The target was a META domain-containing protein from Aquimarina: MGGIRIITIIFATVFMSCHIHAQIDAKLIGKWSLIKIEDSLDTISPPKTANYELIISDTTFSFSVGVNTCGYAAKTIKNTIIGAFAHCTEACCDDKVWKHFEKINYQGDFSLEDDGNTLIIVNQSGKVYLQKID

The starting antibody Fv, numbered sequentially along its heavy chain (HC) and light chain (LC), was: VH: QVQLVQSGAEVKKPGSSVKVSCKASGGSFRDVIISWVRQAPGQGLEWMGSILVRYDLPNYAQKFQGRVTITADESTSTAYMELSSLRSEDTAVYYCARGNENYFDHWGQGTLVTVSS VL: DIQMTQSPSSVSASVGDRVTITCRASQGVYKGVNWYQQKPGKAPKLLIYATKNLESGVPSRFSGSGSGTDFTLTISSLQPEDFATYYCQQGGMAGTFGQGTKVEIK

Modelled complex:
């Protein structure tokens, strides 16, 4: 009488997780304060009387540039912030609040330091330093 | 020589989804923005969303957020718009358009989507 | 969101007439407005971008002007091929369209 050889294959139970690829790296989400912008020649900081906040959501960046607020859709690819579809309010006179307002740029290669409390973005303006607010 | 050729007309039931294609030719596909604009019968133009093809970065009108998905396939130079949870008021001609962040300089021929029971 | 309101909703005009269409934004627009022409059964066609710039191949009888919240499309001498519906659009983000203005033969 021939026997049937039964091979028991133990399959590890794999939870079917929904692989939602976050558009923006979760470590960036929150509120940040612009501290300084450094290039090879200069360090510039916003005036003490102005408060330049960057708000990062799961899909957007939103930030002040003096009297105006700007926003764009954003995505992180590895350690790079990519933005598009930029829009701003169009009130006069951002240069009167801070003469270097055009140097504000939150796109480029990023790194986190100080246990995720310091965000550094490297771009055409140089190194943009931000501090986590919350 | 820039051309946008869309997929054919569709008839759908309420609660289903539709996916419209837009094949581009005659220019760089990677460096453009593809947008989707619909027009209900006898109505005006309604922007639904756009995609920056190079980075697969979409931007959706608030009205359609959660129902619309816009994608692009560089290997076939084809963009797609998928609209879910269809209802009768989604009956429209759906246009794809090529352009930049400011305006649309080329338009597809349109795709009629009819939602009826 | 910015709302774009066109006026008039329609205009009845004769060949040779000067036609003016206005577009009002609920607040200042980022990069001005764009203007599109649409004929029945056809896709829209870009006429003017960034308020006043004619798209290549658009006849010089079309012009755009305006600033802030108030914008105008003008056809200086209406031609038979100009009977169509015209849409303004908020520039930038491929934003909101006006409701359209139909230019009809009188």
């Amino acid at each position: 009488m021939g026997g049937i050889r039964i091979i028991t294959i133990i399959f590890a139970t794999v939870f079917m997780s929904c692989h939602i690829h976050a558009q923006i790296d979760a470590k960036l989400i929150g509120k940040w304060s612009l501290i300084k912008i450094e290039d090879s020649l200069d360090t510039i900081s916003p005036p003490k009387t102005a408060n330049y906040e960057l708000i990062i959501s799961d899909t957007t960046f939103s930030f002040s540039v003096g009297v105006n607020t700007c926003g764009y859709a954003a995505k992180t690819i590895k350690n790079t912030i990519i933005g598009a579809f930029a829009h701003c309010t169009e009130a006069c006179c951002d240069d009167k609040v801070w003469k270097h307002f055009e140097k504000i740029n939150y796109q480029g290669d990023f790194s986190l330091e100080d246990d995720g409390n310091t965000l550094i973005i490297v771009n055409q303006s140089g190194k943009v330093y931000l501090q986590k607010i919350d | 020589q820039v051309q946008l050729v869309q997929s054919g007309a569709e008839v759908k039931k309420p609660g289903s989804s539709v996916k419209v294609s837009c094949k581009a030719s005659g220019g760089s596909f990677r460096d453009v923005i593809i947008s989707w604009v619909r027009q209900a019968p006898g109505q005006g133009l309604e922007w639904m969303g756009s995609i920056l093809v190079r980075y697969d970065l979409p931007n959706y009108a608030q009205k359609f957020q959660g129902r619309v998905t816009i994608t692009a396939d560089e290997s076939t130079s084809t963009a797609y718009m998928e609209l879910s949870s269809l209802r009768s008021e989604d009956t429209a001609v759906y246009y794809c358009a090529r352009g930049n962040e400011n305006y649309f300089d080329h338009w597809g021929q349109g795709t009629l989507v009819t939602v009826s029971s | 969101d910015i709302q774009m309101t066109q006026s008039p909703s329609s205009v009845s005009a004769s060949v040779g007439d000067r036609v003016t269409i206005t577009c009002r934004a609920s607040q200042g627009v980022y990069k001005g407005v764009n203007w599109y022409q649409q004929k029945p059964g056809k896709a829209p066609k870009l006429l003017i971008y960034a308020t006043k710039n004619l798209e290549s191949g658009v006849p010089s009888r079309f012009s755009g002007s305006g600033s802030g919240t108030d914008f105008t499309l003008t056809i200086s001498s209406l031609q038979p091929e100009d009977f169509a519906t015209y849409y303004c659009q908020q520039g930038g983000m491929a934003g909101t369209f006006g409701q359209g203005t139909k230019v009809e033969i009188k």

All structures and binding outcomes described here were computed predictions rather than measurements.

## Variant 1

When HC p.Asn59Leu and p.Glu101Ile and LC p.Val29His and p.Tyr30Ile were introduced into the starting design, predicted binding declined sharply. HC Asn59 had rested against target Ala73 and Phe85, while LC Tyr30 had covered target Ala86 to Cys88 and made a backbone hydrogen bond to Glu90. The other two residues had only grazed the target. The variant could not be placed reliably, so no single swap could be blamed.

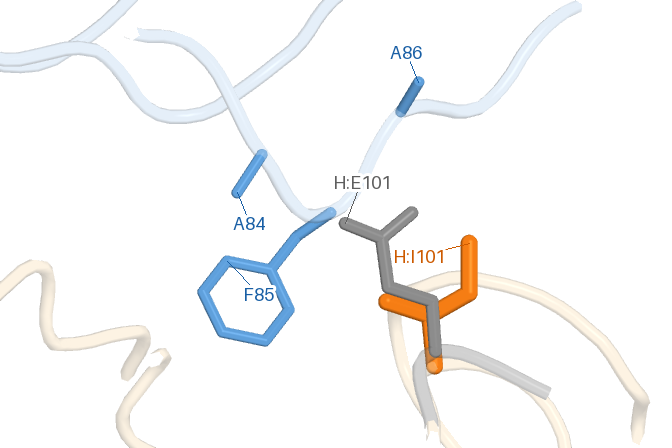
HC p.Glu101Ile overlaid on the earlier pose, with the old side chain gray, the new one orange, and target Ala84, Phe85 and Ala86 blue. Here and below, any dashes link polar atoms that lie close in one sampled model; the text counts only contacts that most of the models share.

## Variant 2

The modelled grip of the variant carrying HC p.Asp31Asn and p.Asn100Lys and LC p.Ala94Ser was much looser than before. None of the original residues had consistently touched the target, and no dependable complex emerged. The contacts did not explain this loss.

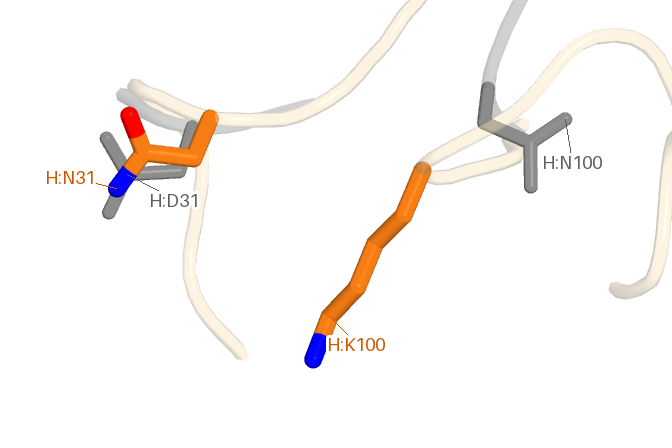
HC p.Asn100Lys and p.Asp31Asn overlaid on the earlier pose, with no target residue near enough to draw.

## Variant 3

With LC p.Lys31Tyr and p.Ala94His, predicted affinity fell steeply. LC Lys31 had brushed target Glu90, and LC Ala94 had lacked a steady partner. Lost charge attraction or added bulk may have mattered, but the new arrangement was too uncertain to tell.

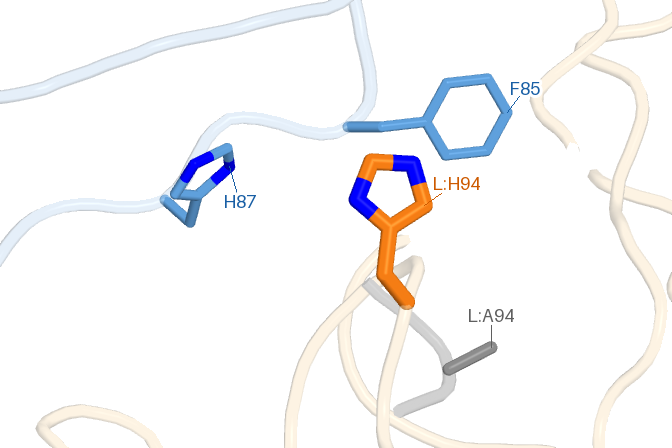
LC p.Ala94His overlaid on the earlier pose near target Phe85 and His87.

## Variant 4

HC p.Tyr55His and p.Glu101Phe came with LC p.Val29Lys and p.Met93Tyr. Relative to the best design so far, still the starting one, computed affinity was greatly lowered. HC Tyr55 had lain against target Ile77 and Ile82, and LC Met93 along target Phe85 to His87. No clear binding mode remained. Histidine may have suited the isoleucines poorly, and a rigid ring may not have fitted where flexible methionine had.

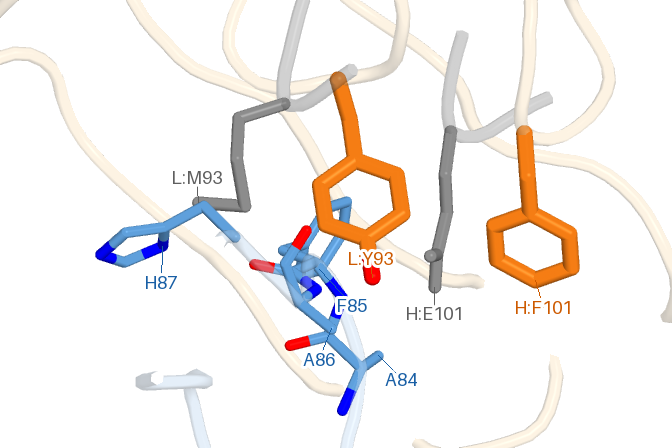
LC p.Met93Tyr and HC p.Glu101Phe overlaid on the earlier pose beside target Ala84 to His87.

## Variant 5

Once HC p.Pro58Leu and LC p.Tyr30Arg were introduced, the predicted interaction strengthened. HC Pro58 had only skimmed the target, whereas Leu58 made a backbone hydrogen bond to target Gln23. Replacing proline frees a backbone amide and relaxes the chain, which may have allowed this.

LC Arg30 gave up the tyrosine's contacts with target Ala86 and His87 and its bond to Glu90, but still lay against Cys88 and Glu90 and now paired backbone to backbone with Cys88. Elsewhere, HC Leu57 reached target Phe85, and HC Glu101 reached target Ala84. Both swaps were carried forward, their separate contributions unknown.

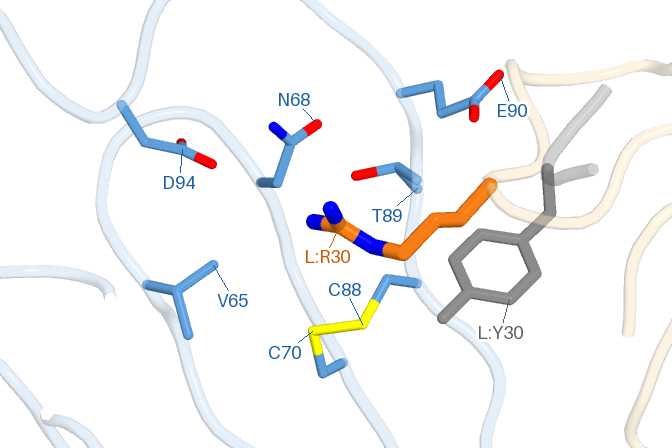
LC p.Tyr30Arg among target residues including Cys88, Thr89 and Glu90.

## Variant 6

The variant with HC p.Ile33Leu and p.Tyr55Trp and LC p.Arg30Phe lost much of its predicted affinity. The swaps fell on residues contacting target Phe85, the Ile77 and Ile82 pair, and Cys88, respectively, and no trustworthy complex resulted. All the new side chains were hydrophobic, suggesting that nonpolar character alone was not enough.

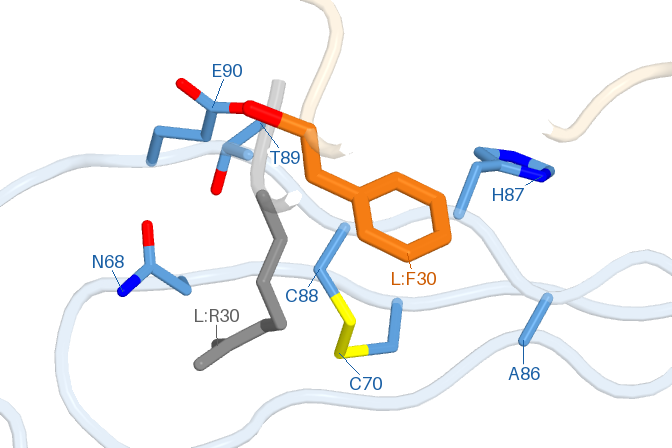
LC p.Arg30Phe beside target Asn68, Cys70 and Ala86 to Glu90.

## Variant 7

When HC p.Leu57Ala and p.Asn59Met and LC p.Gly28Ala entered the best design so far, modelled binding declined markedly. HC Leu57 had spanned target Ala73 to Lys75, Ile82, Ala84 and Phe85, with HC Asn59 alongside and LC Gly28 at the fringe. Alanine probably could not cover that surface, although the variant's placement was unresolved.

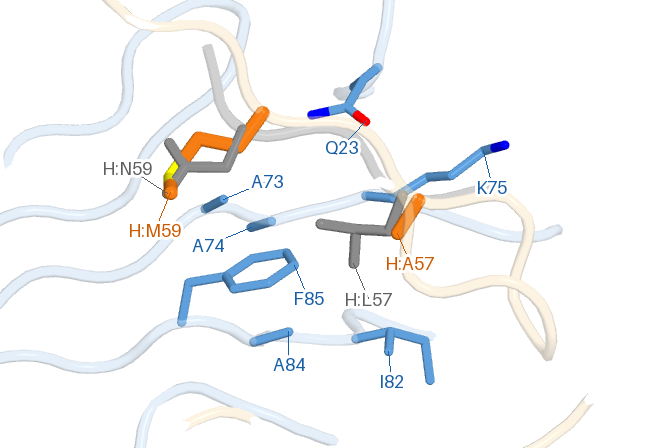
HC p.Leu57Ala and p.Asn59Met overlaid on the earlier pose near target Ala73 to Lys75, Ile82, Ala84 and Phe85.

## Variant 8

The predicted grip of the variant with HC p.Ser50Gly and p.Leu57Phe and LC p.Ala94Arg was far looser. HC Ser50 and Leu57 had both met target Phe85, while LC Ala94 had made no lasting contact. Glycine removed a side chain and phenylalanine enlarged one, perhaps spoiling the fit, but there was no reliable structure to confirm it.

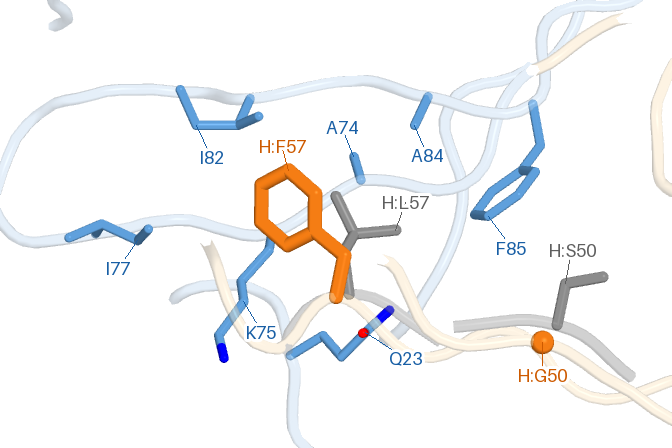
HC p.Leu57Phe and p.Ser50Gly overlaid on the earlier pose near target Lys75, Ile82, Ala84 and Phe85.

## Variant 9

With HC p.Ser50Pro and p.Leu57Ile and LC p.Gly28Pro and p.Met93Asp, computed affinity fell. HC Pro50 still met target Phe85, HC Ile57 kept the leucine's partners except target Ala74, and LC Pro28 stayed marginal. LC Asp93 added a hydrogen bond to the target's Ala86 backbone. However, the binder shifted, losing the backbone bond from HC Asp56 to target Lys75 and the packing of HC Glu101 and LC Arg30 against target Ala84 and Cys88, respectively. Those losses apparently outweighed the local gain.

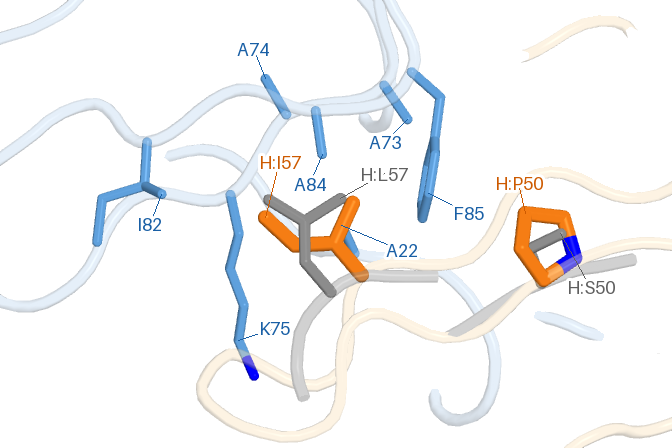
HC p.Leu57Ile and p.Ser50Pro near target Ala73 to Lys75, Ile82, Ala84 and Phe85.

## Variant 10

HC p.Ser50Glu was paired with HC p.Tyr55Ser. Relative to the best design so far, expected affinity was lowered substantially. No convincing complex formed. Glutamate would have put a charge beside target Phe85, and serine would have left target Ile77 and Ile82 uncovered, either of which could have been costly.

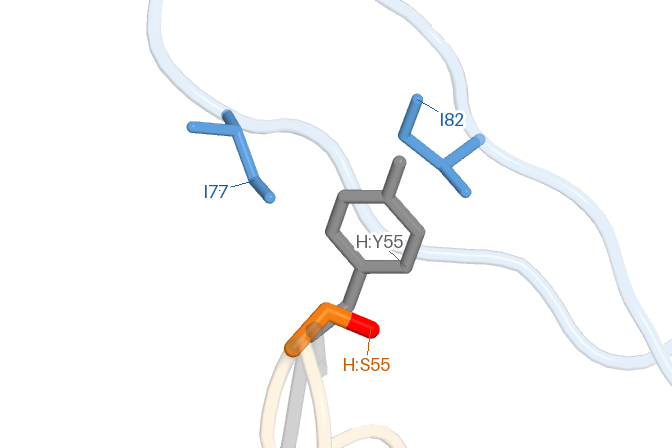
HC p.Tyr55Ser overlaid on the earlier pose beside target Ile77 and Ile82.

## Variant 11

Once HC p.Ile33Ala, p.Ser50Tyr and p.Asp56Glu were introduced, the modelled interaction weakened greatly. HC Ala33 and Tyr50 still touched target Phe85, but the binder moved: HC Leu57 and Asn59 left that residue, and HC Glu101 slid onto it from target Ala84. HC Glu56 lacked the aspartate's backbone bond to target Lys75. The bulky tyrosine may have displaced its neighbours.

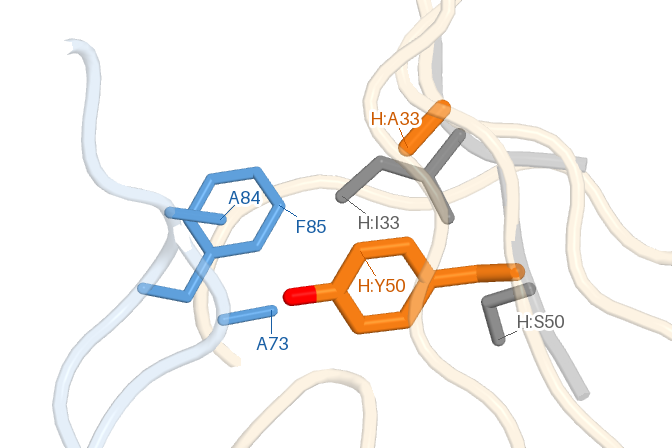
HC p.Ser50Tyr and p.Ile33Ala beside target Ala73, Ala84 and Phe85.

## Variant 12

The variant with LC p.Val29Leu, p.Arg30Lys, p.Lys31Tyr and p.Gln90Tyr gained predicted affinity. LC Tyr31 settled against target Ala86 and His87, and LC Tyr90 against His87, where their predecessors had hardly reached. LC Lys30 kept the backbone pairing with target Cys88 but no longer lay against Glu90, and LC Leu29 remained peripheral. LC Met93 gained a backbone bond with target Ala86.

Better coverage of this target loop plausibly explained the gain, and all four swaps were kept. LC Tyr31 had also appeared in variant 3, so it did not guarantee improvement regardless of its surroundings.

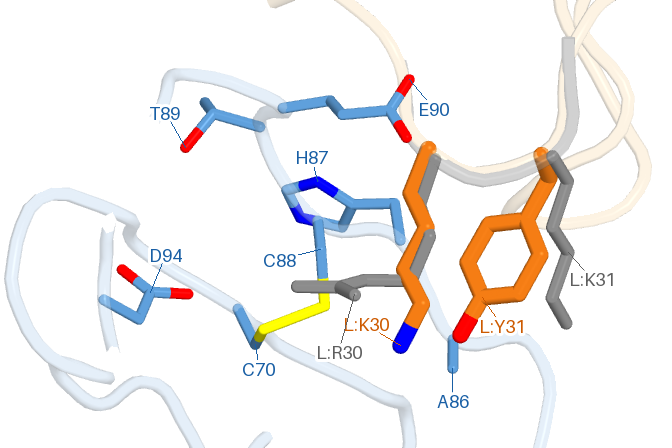
LC p.Arg30Lys and p.Lys31Tyr along target Ala86 to Glu90.

## Variant 13

When HC p.Ser50Thr, p.Tyr55Phe, p.Asp56Ser and p.Glu101Leu were introduced, predicted binding declined steeply. In the best design so far, HC Asp56 formed a salt bridge with target Lys75, and HC Glu101 hydrogen-bonded to the target's Phe85 backbone. Removing both carboxylates probably forfeited these links, but without a dependable structure the two milder swaps could not be cleared.

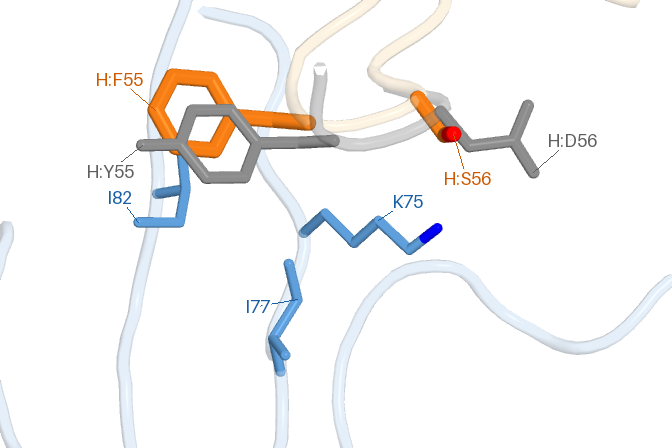
HC p.Tyr55Phe and p.Asp56Ser overlaid on the earlier pose near target Lys75, Ile77 and Ile82.

## Variant 14

The computed grip of the variant with HC p.Leu58Thr and p.Glu101Lys and LC p.Lys30Tyr and p.Tyr31Lys was much looser than before. HC Thr58 added a hydrogen bond to target Gln23, but HC Lys101 let go of target Ala84 and Phe85. LC Tyr30 lost the pairing with target Cys88, LC Lys31 scarcely reached target Ala86, and LC Met93 lost its bond there while meeting target Tyr72. The added contacts evidently did not compensate.

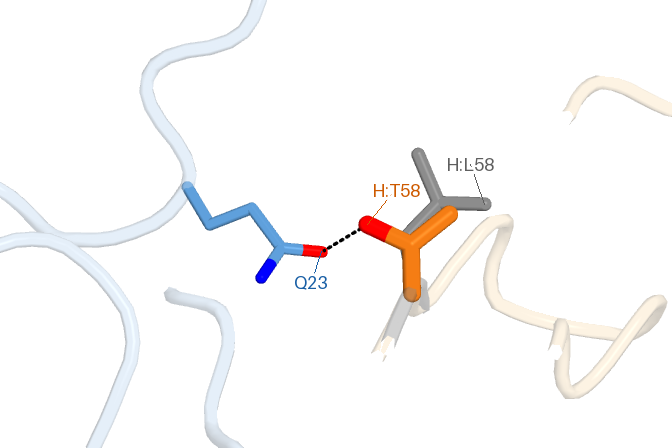
HC p.Leu58Thr beside target Gln23.

## Variant 15

With LC p.Tyr31Phe and p.Gly92Lys, predicted affinity fell sharply. LC Phe31 lay against target His87 and Cys88, while LC Lys92 took over the contact with target Ala86. Backbone bonds vanished between LC Met93 and target Ala86, HC Asp56 and target Lys75, and HC Leu58 and target Gln23. A local change thus seemed to unsettle both chains.

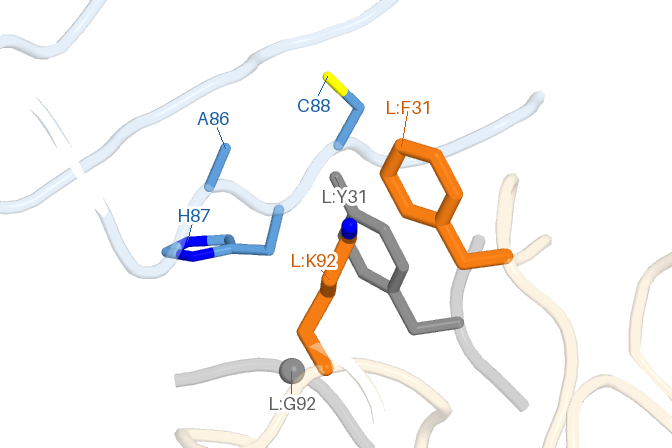
LC p.Tyr31Phe and p.Gly92Lys beside target Ala86, His87 and Cys88.

## Variant 16

HC p.Ile33Val was combined with LC p.Tyr90Gln and p.Gly91Pro. Relative to the best design so far, modelled affinity was raised. HC Val33 retained contact with target Phe85, and the restored LC Gln90 hydrogen-bonded to target His87 in place of the tyrosine's packing. LC Pro91, unlike the glycine, brushed target Ala86, and may have stiffened its own loop. LC Gln27, Tyr31 and Met93 gained contacts with target Thr89, Cys88 and Thr60, respectively, although LC Met93 lost its bond to target Ala86. All three swaps were kept.

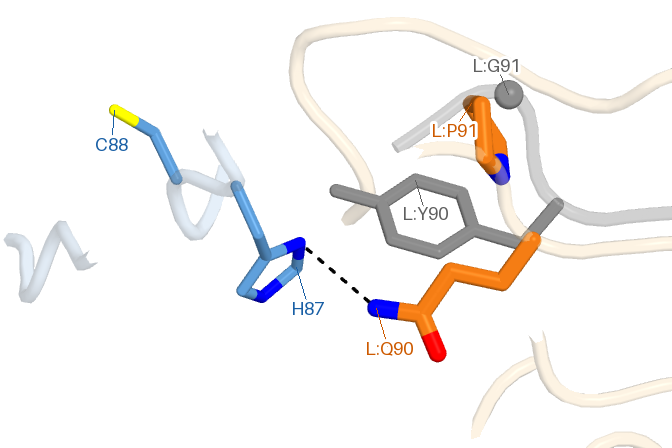
LC p.Tyr90Gln and p.Gly91Pro beside target His87 and Cys88.

## What the predictions favored

Variant 16 was the best overall, predicted to bind far better than the start. It carried HC p.Ile33Val and p.Pro58Leu and LC p.Val29Leu, p.Tyr30Lys, p.Lys31Tyr and p.Gly91Pro.

Its sequence was: VH: QVQLVQSGAEVKKPGSSVKVSCKASGGSFRDVVISWVRQAPGQGLEWMGSILVRYDLLNYAQKFQGRVTITADESTSTAYMELSSLRSEDTAVYYCARGNENYFDHWGQGTLVTVSS VL: DIQMTQSPSSVSASVGDRVTITCRASQGLKYGVNWYQQKPGKAPKLLIYATKNLESGVPSRFSGSGSGTDFTLTISSLQPEDFATYYCQQPGMAGTFGQGTKVEIK

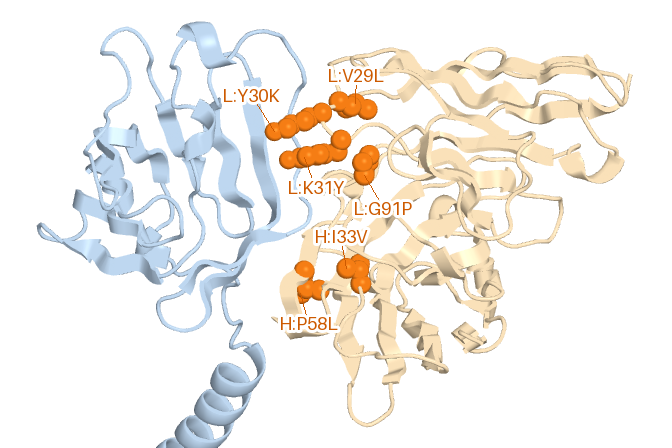
The final complex, with the target pale blue, the binder pale orange, and side chains differing from the start as orange spheres.

The predictions favored enclosing target Phe85 with small or medium side chains: HC Val33, Ser50, Leu52, Leu57 and Asn59. They also favored an aromatic HC Tyr55 over target Ile77 and Ile82, an acidic HC Asp56 at target Lys75, and an acidic HC Glu101 at the target's Phe85 backbone. Target His87 was best served by the ring of LC Tyr31 and the polar amide of LC Gln90, while flexible LC Met93 reached target Thr60, Gly71 and Tyr72.

Backbone hydrogen bonds completed the modelled interface, joining HC Leu58 to target Gln23, HC Tyr55 and Asp56 to target Lys75, and LC Gly28, Lys30 and Met93 to target Glu90, Cys88 and Phe85, respectively. Either arginine or lysine at LC 30 supported the Cys88 pairing.

The predictions disfavored variants that replaced HC Ser50, Tyr55, Asp56, Leu57, Asn59 or Glu101, returned a ring to LC 30, or enlarged LC Gly92 or Ala94. Because swaps always came in groups, these cautions applied to combinations and were not established for any position alone.